# Nanobody mutations against a Psychrobacter helix-turn-helix domain-containing protein

Target, a helix-turn-helix domain-containing protein from Psychrobacter: MLQLPPPHTCLEKLEKAGVNQNDIGLKVGIHQSSISRIQNQLFKRTSWQTVERIQSLYQHVCINKEPLNDFINYEDFIRLEDAEHA

Starting nanobody, numbered sequentially along the chain: QVQLVESGGGLVQAGDSLTLSCAASGRTFSIFGMGWFRQHPGKEREFVASIILSSGRTYYADSVKGRFTISRDDVKNMVYLQMNSLKPEDTAVYYCAAAKHAYGLRLARGYAYWGQGTQVTVSS

The two are predicted to dock like this:
């Protein structure tokens, strides 16, 4: 089973791979300022959902080497989740 | 790049238990989550359970909550579905699936890789 880095490391590697903070925010569903705070470890706790979304994006881009555009945007994901519950 | 093989299906009586297994091979480092779906005769596949491999967090369909448990073996790249208190309506072909992301794990289209399925038949 794959052990993934903490979220601040994932974000650092995403930026090194050329994914800017605005795009990370669209994919993960967090504001750009929250990304910076996570990178600088300024939050006491980051939600499990946010950690999983960040790690999933890192795996997609940095581990699997897949195009950023193939990863679902957060708002589209939420619409799919809402439709499943409806 | 990922192959999934289900096993453990069979014929059981109502009230019995059964454990399904799913072996993942190939580029298993590329999967983020795994799930179980089932297909009743003449119907579309429906979600049963899923697990996020990095955290162990699980999700269940309402129809199986309390009776089914998804679990994993990190070393063997295996995912299991423990099915207790089986009912005739649980009769279906059960599919293992693997996802490359954390989203849509309750939706079949969220999964990139699929096994060939294993038949579970529960007689009254």

All structures and binding effects here are computational estimates, and none has been checked by experiment.

## R27Y/Y103L

In the nanobody's CDR1, R27 only grazes target I63 and N64. In CDR3, Y103 lies against target R53, F71, I72 and F77 and hydrogen-bonds to the backbone of K27.

The mutant ranks about level with the starting design, which remains the current lead. Y27 makes no lasting contact, while L103 keeps R53, I72 and F77 but loses F71 and the hydrogen bond. That bond appears dispensable, although the two mutations could offset each other.

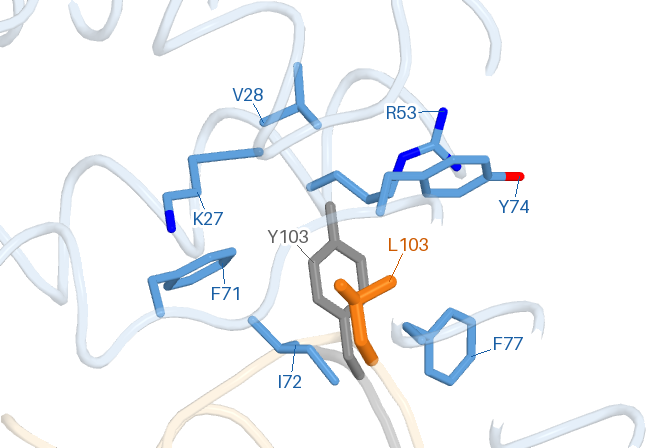
Y103L near target R53, F71, I72 and F77, with the old side chain gray, the new one orange and target residues blue. The close-ups each come from a single predicted structure, whose polar contacts are dashed; only those that persist from model to model count as bonds in the text.

## L107F

L107 in CDR3 rests against target E84, in a helix near the C-terminus.

Predicted binding is essentially unchanged, and leucine stays. The phenylalanine reaches target E81 and H85 as well as E84, but wider coverage of this polar surface seems to add little.

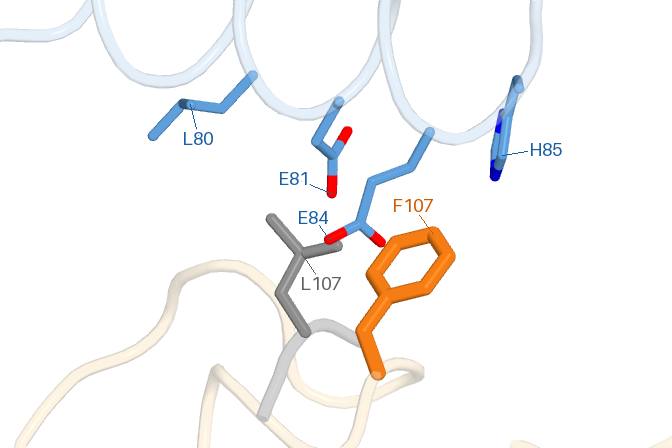
L107F beside target L80, E81, E84 and H85.

## F29S/Y103F

F29 in CDR1 touches target I63 and hydrogen-bonds to Q59 through its backbone. Y103 sits in the largely nonpolar patch around target F71, I72 and F77, bonded to the K27 backbone.

The pair is expected to enhance affinity and becomes the current lead. S29 keeps the Q59 bond and adds backbone and side-chain hydrogen bonds to target N64. F103 gives up the K27 bond but retains the other contacts and adds target Y74. Nanobody H101 gains target F77, while L107 leaves E84. Serine plausibly suits the polar site and phenylalanine the nonpolar one, though their contributions cannot be separated.

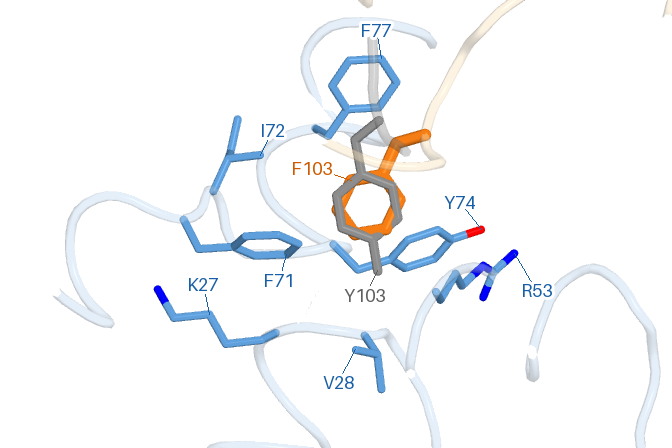
Y103F among target R53, F71, I72, Y74 and F77.

## L107F

In the current lead, nanobody L107 lies against target E81.

The mutant ranks about the same and is not kept. F107 also contacts only E81, so the larger ring finds no additional partner.

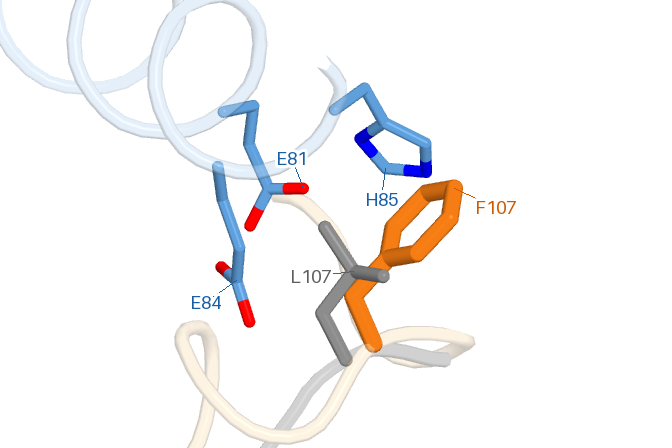
L107F near target E81, E84 and H85.

## R57L/F103M

R57 in CDR2 lies against target W48 and forms a salt bridge with E52, one helical turn away. F103 fills the patch of target R53, F71, I72, Y74 and F77.

Predicted binding is much weaker, and both mutations are dropped. L57 keeps W48 but cannot form the salt bridge, and M103 loses F71. Nanobody H101 trades target F77 for contact and a hydrogen bond with H60. Since leucine at 103 was tolerated earlier, the missing charge at 57 is the likelier cause.

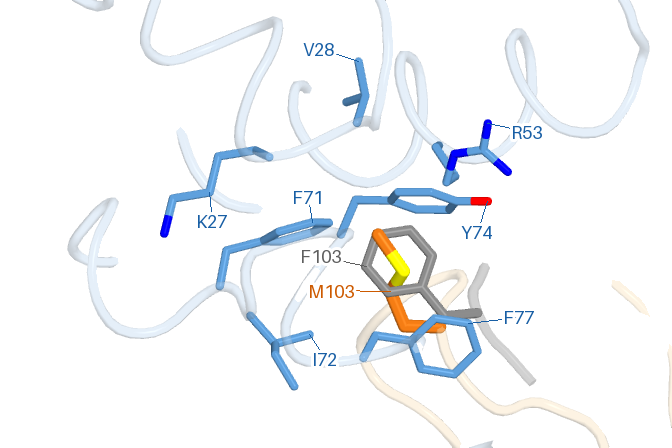
F103M among target R53, F71, I72, Y74 and F77.

## F32H/R57V

F32 in CDR1 nestles between target L4, in the N-terminal loop, and the helical residues E52, Q55 and S56. R57 engages target W48 and E52.

This mutant ranks far lower and is discarded. Its placement on the target is too uncertain to assign contacts. Histidine is more polar than phenylalanine and valine cannot pair with glutamate, so either mutation could be responsible.

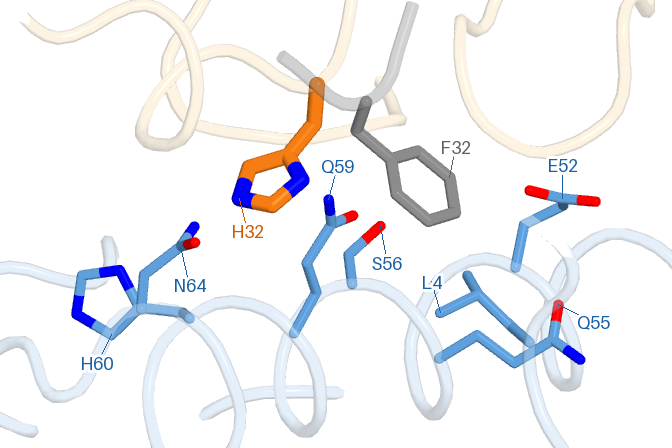
F32H with target L4, E52, Q55 and S56.

## S30L/I31L

In CDR1, S30 makes only glancing contact with target Q59 and N64, and the backbone of I31 hydrogen-bonds to Q59.

The combination is computed to be favorable and becomes the current lead. L30 settles against target N64 and E66, while L31 preserves the Q59 bond. Extra surface covered at 30 is a plausible reason, but neither mutation is tested alone.

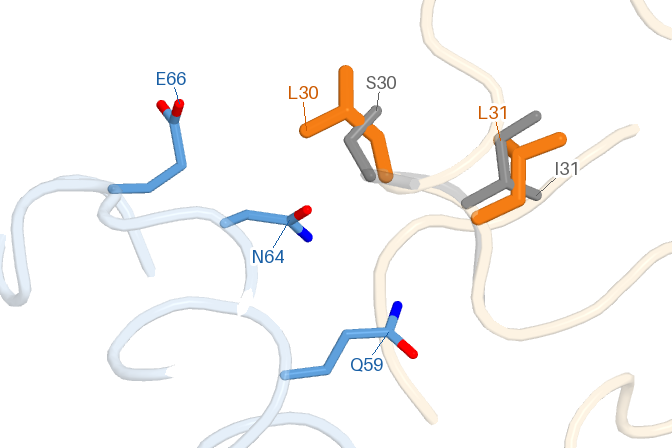
S30L/I31L beside target Q59, N64 and E66.

## I52V

Nanobody I52, in CDR2, rests against target E52.

Predicted binding is stronger, and valine is carried forward. V52 keeps the same contact with one carbon fewer, while nanobody Y59 loses a hydrogen bond to E52. The contacts do not explain the gain, although a smaller side chain may fit better beside this crowded glutamate.

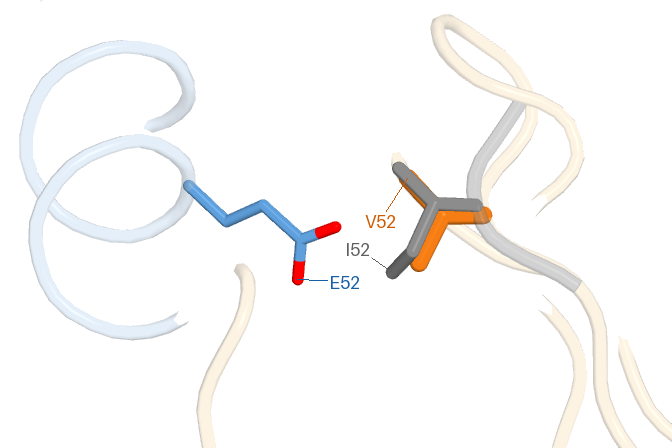
I52V next to target E52.

## Y59S/L107F

Y59 in CDR2 now only brushes target E52, and L107 in CDR3 has similarly marginal contact with target E81.

The double mutant ranks higher and takes over as the current lead. S59 has no persistent target contact, while F107 lies against E81 and H85. Nanobody A102 exchanges contact with target R53 for a backbone hydrogen bond to S56, and R109 loses its bond to the target F77 backbone. L107F alone was neutral in two earlier backgrounds, so the gain may depend on Y59S or on the combination.

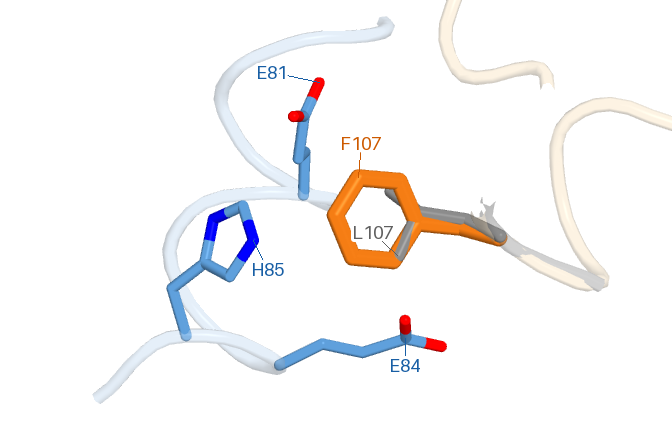
L107F alongside target E81, E84 and H85.

## S29Y/R109S

Nanobody S29 hydrogen-bonds to target N64 through both backbone and side chain. R109 in CDR3 stretches along target F77, L80 and E84, forming a salt bridge with E84.

These mutations are expected to reduce affinity sharply and are not kept. Y29 touches N64 and retains the backbone bond but loses the side-chain one. S109 offers only a hydrogen bond to E84. Losing arginine's charge and long nonpolar stem probably matters, though the change at 29 may also contribute.

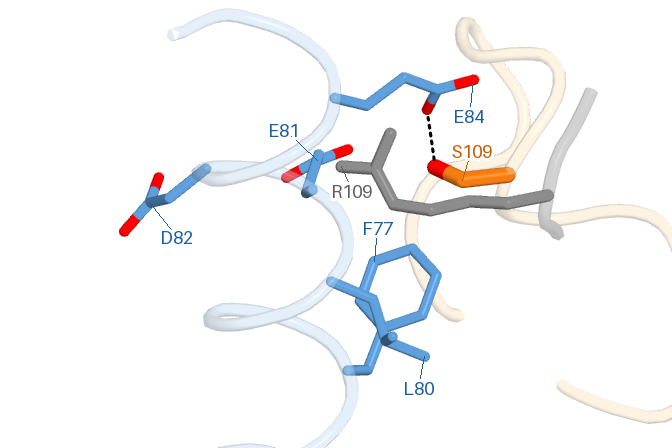
R109S near target F77, L80 and E84.

## G33A

G33 in CDR1 has no regular partner on the target.

The mutation is computed to be neutral, and glycine stays. A33 also makes no consistent contact, so the added methyl group seems to be accommodated without helping.

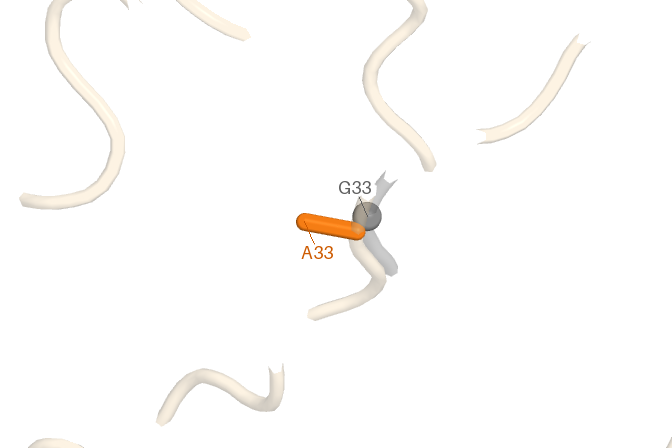
G33A, with no target residue close enough to be drawn.

## L30F/L31P

Nanobody L30 lies against target N64, and the L31 backbone hydrogen-bonds to target Q59.

The mutant ranks lower, leaving the current lead in place. F30 reaches target L2 and I63 and makes backbone bonds to Q59 and N64, while P31 keeps the Q59 bond. Nearby, nanobody S29 loses both bonds to N64 and bonds to target E66 instead, and K100 replaces R27 in a salt bridge with E66. The bulky ring or the rigid proline may push CDR1 into a less favorable arrangement.

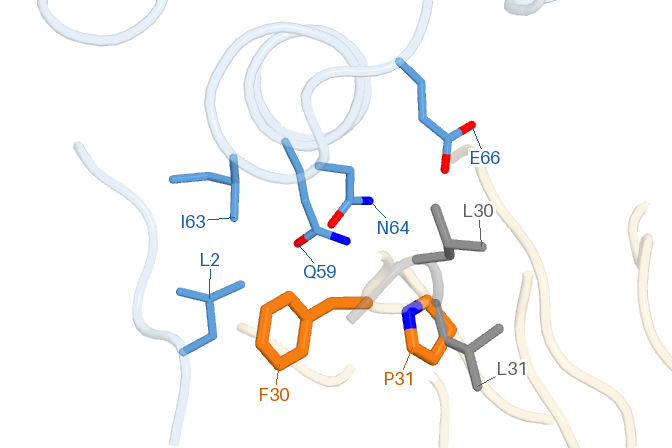
L30F/L31P with target L2, Q59, I63, N64 and E66.

## L53M/R57T

In CDR2, L53 touches target M1, while R57 lies across target W48 and E52 and pairs with the glutamate's charge.

The pair is computed to be strongly unfavorable and is set aside. M53 has no stable contact, and T57 scarcely reaches E52. Nanobody A102 loses its bond to target S56 and touches R53 instead. Removal of the salt bridge again coincides with a large drop, though losing M1 could add to it.

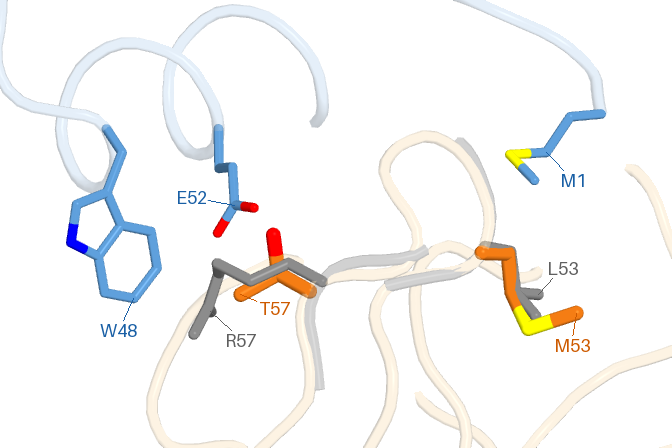
L53M/R57T near target M1, W48 and E52.

## S29T/F32D

Nanobody S29 makes two hydrogen bonds to target N64, and F32 sits among target L4, E52, Q55 and S56.

Predicted binding is far weaker, so the current lead stands. The complex cannot be modeled reliably. Threonine retains a hydroxyl, whereas aspartate removes the ring and brings a negative charge to a site bordered by E52, making F32D the more likely cause.

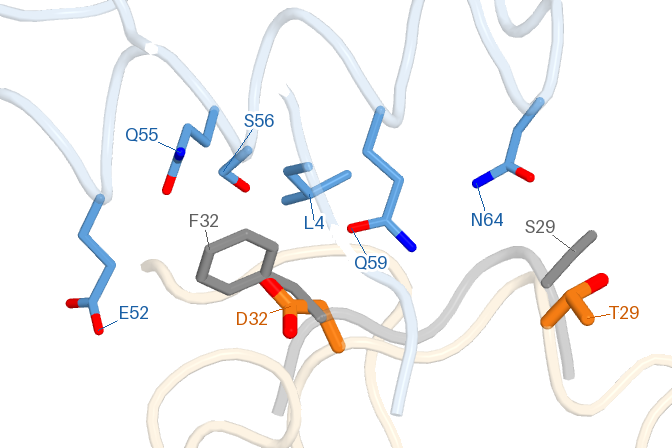
S29T/F32D with target L4, E52, Q55, S56, Q59 and N64.

## T28N

T28 in CDR1 makes no sustained contact with the target.

No appreciable change in affinity is expected, and threonine is retained. N28 finds no partner either, consistent with a position outside the interface.

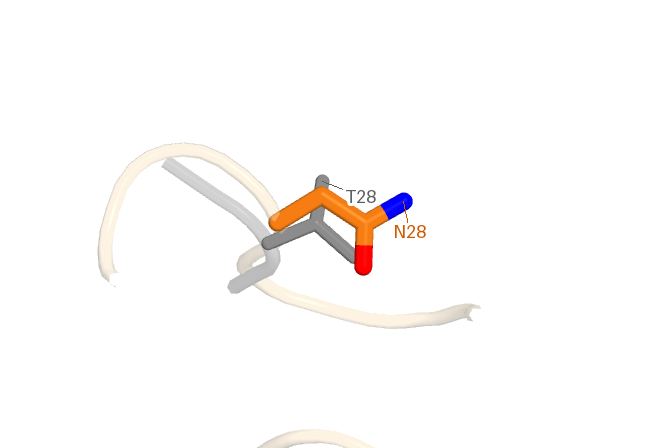
T28N, with no target residue within drawing range.

## L31A/R57G

Nanobody L31 holds target Q59 by a backbone hydrogen bond, and R57 covers target W48 and forms the E52 salt bridge.

The mutant ranks much lower and is not adopted. A31 only skims Q59, and G57 loses both partners. Nanobody S55 gains a hydrogen bond to E52, but A102 loses its bond to target S56. A neutral hydrogen bond seems a poor substitute for the arginine, although L31A may share the cost.

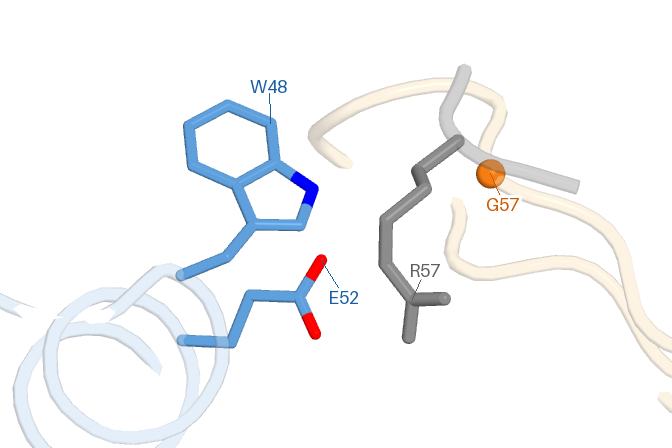
R57G beside target W48 and E52.

## F32R/R109W

Nanobody F32 contacts target L4, E52, Q55 and S56. R109 runs along target F77 and L80 to its salt bridge with E84.

A large reduction in affinity is expected, and neither mutation is kept. No dependable binding geometry emerges. Arginine at 32 may fit the ring's site poorly despite the nearby glutamate, and tryptophan at 109 has no charge to offer E84.

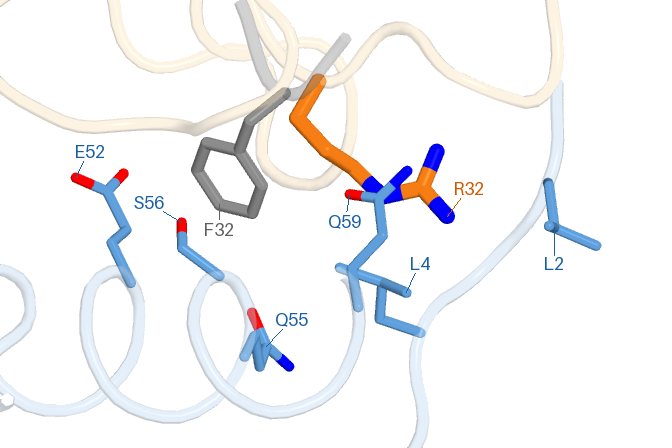
F32R among target L4, E52, Q55 and S56.

## S29R/L30W

Both CDR1 residues meet target N64, S29 through two hydrogen bonds and L30 through side-chain contact.

Predicted binding is weaker, and the current lead is unchanged. R29 keeps only the backbone bond. W30 touches N64 and target E66 and hydrogen-bonds to the latter. These additions may not make up for the lost serine bond, or two large neighbors may crowd the loop.

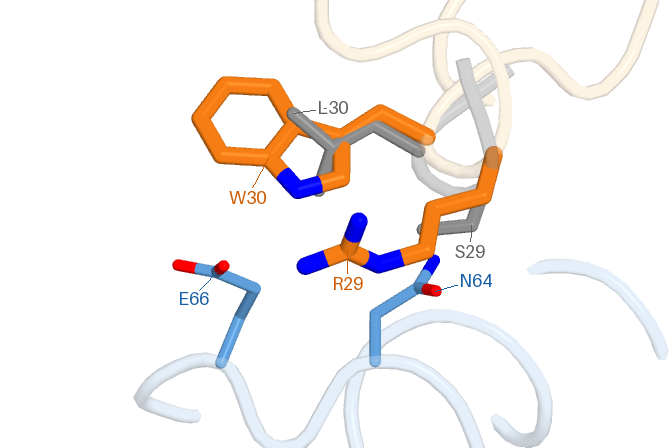
S29R/L30W next to target N64 and E66.

## R27S/F32T

In the current lead, nanobody R27 hydrogen-bonds to the target N64 backbone and forms a salt bridge with E66. F32 occupies its site between target L4 and the E52 helix.

The combination is computed to be highly unfavorable and is dropped. As with the other mutants at 32, the modeled arrangement is too doubtful to read contacts from. Threonine probably underfills the site, and serine at 27 cannot form the salt bridge.

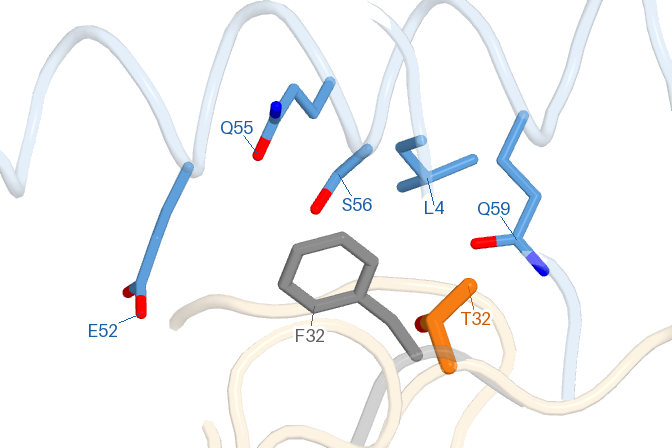
F32T near target L4, E52, Q55 and S56.

## Final design and what the predictions favor

The best design carries F29S/S30L/I31L/I52V/Y59S/Y103F/L107F. It ranks far higher than the starting nanobody, and its interface is predicted with confidence.

Final sequence: QVQLVESGGGLVQAGDSLTLSCAASGRTSLLFGMGWFRQHPGKEREFVASIVLSSGRTSYADSVKGRFTISRDDVKNMVYLQMNSLKPEDTAVYYCAAAKHAFGLRFARGYAYWGQGTQVTVSS

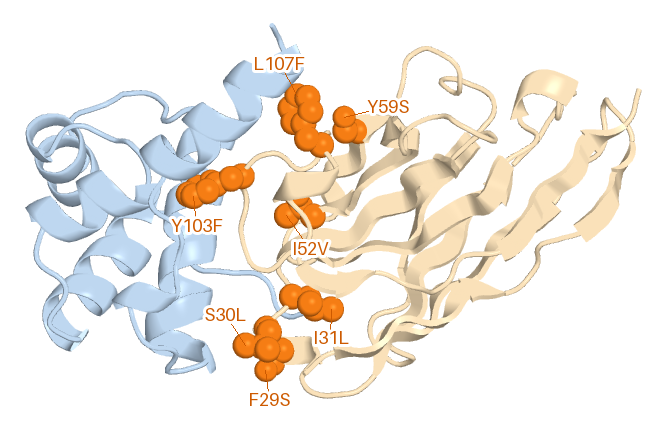
The final complex, with the target pale blue, the nanobody pale orange and side chains that differ from the start as orange spheres.

The predictions favor a binder built around the target helix bearing W48, E52, Q55 and S56. Nanobody F32 supplies a nonpolar ring between that helix and L4, and R57 supplies a long, positive side chain for W48 and E52. A second arginine, R109, spans target F77, L80 and E84. Every mutant replacing one of these three ranks far lower, although each also carries another mutation.

The patch around target F71, I72, Y74 and F77 appears to suit a hydrophobic residue at nanobody 103, with phenylalanine covering it well and no hydroxyl needed. Toward target Q59, N64 and E66, the favored CDR1 has arginine at 27, a small hydrogen-bonding serine at 29 and leucines at 30 and 31. Valine is preferred to isoleucine at nanobody 52, the only gain traced to a single mutation. S59 and F107 are supported only as a pair, and nanobody positions 28 and 33 tolerate the small changes tried.

On these predictions, avoid polar or charged replacements for F32, neutral replacements for R57 or R109, and bulkier side chains at 29 and 30, even where they add contacts.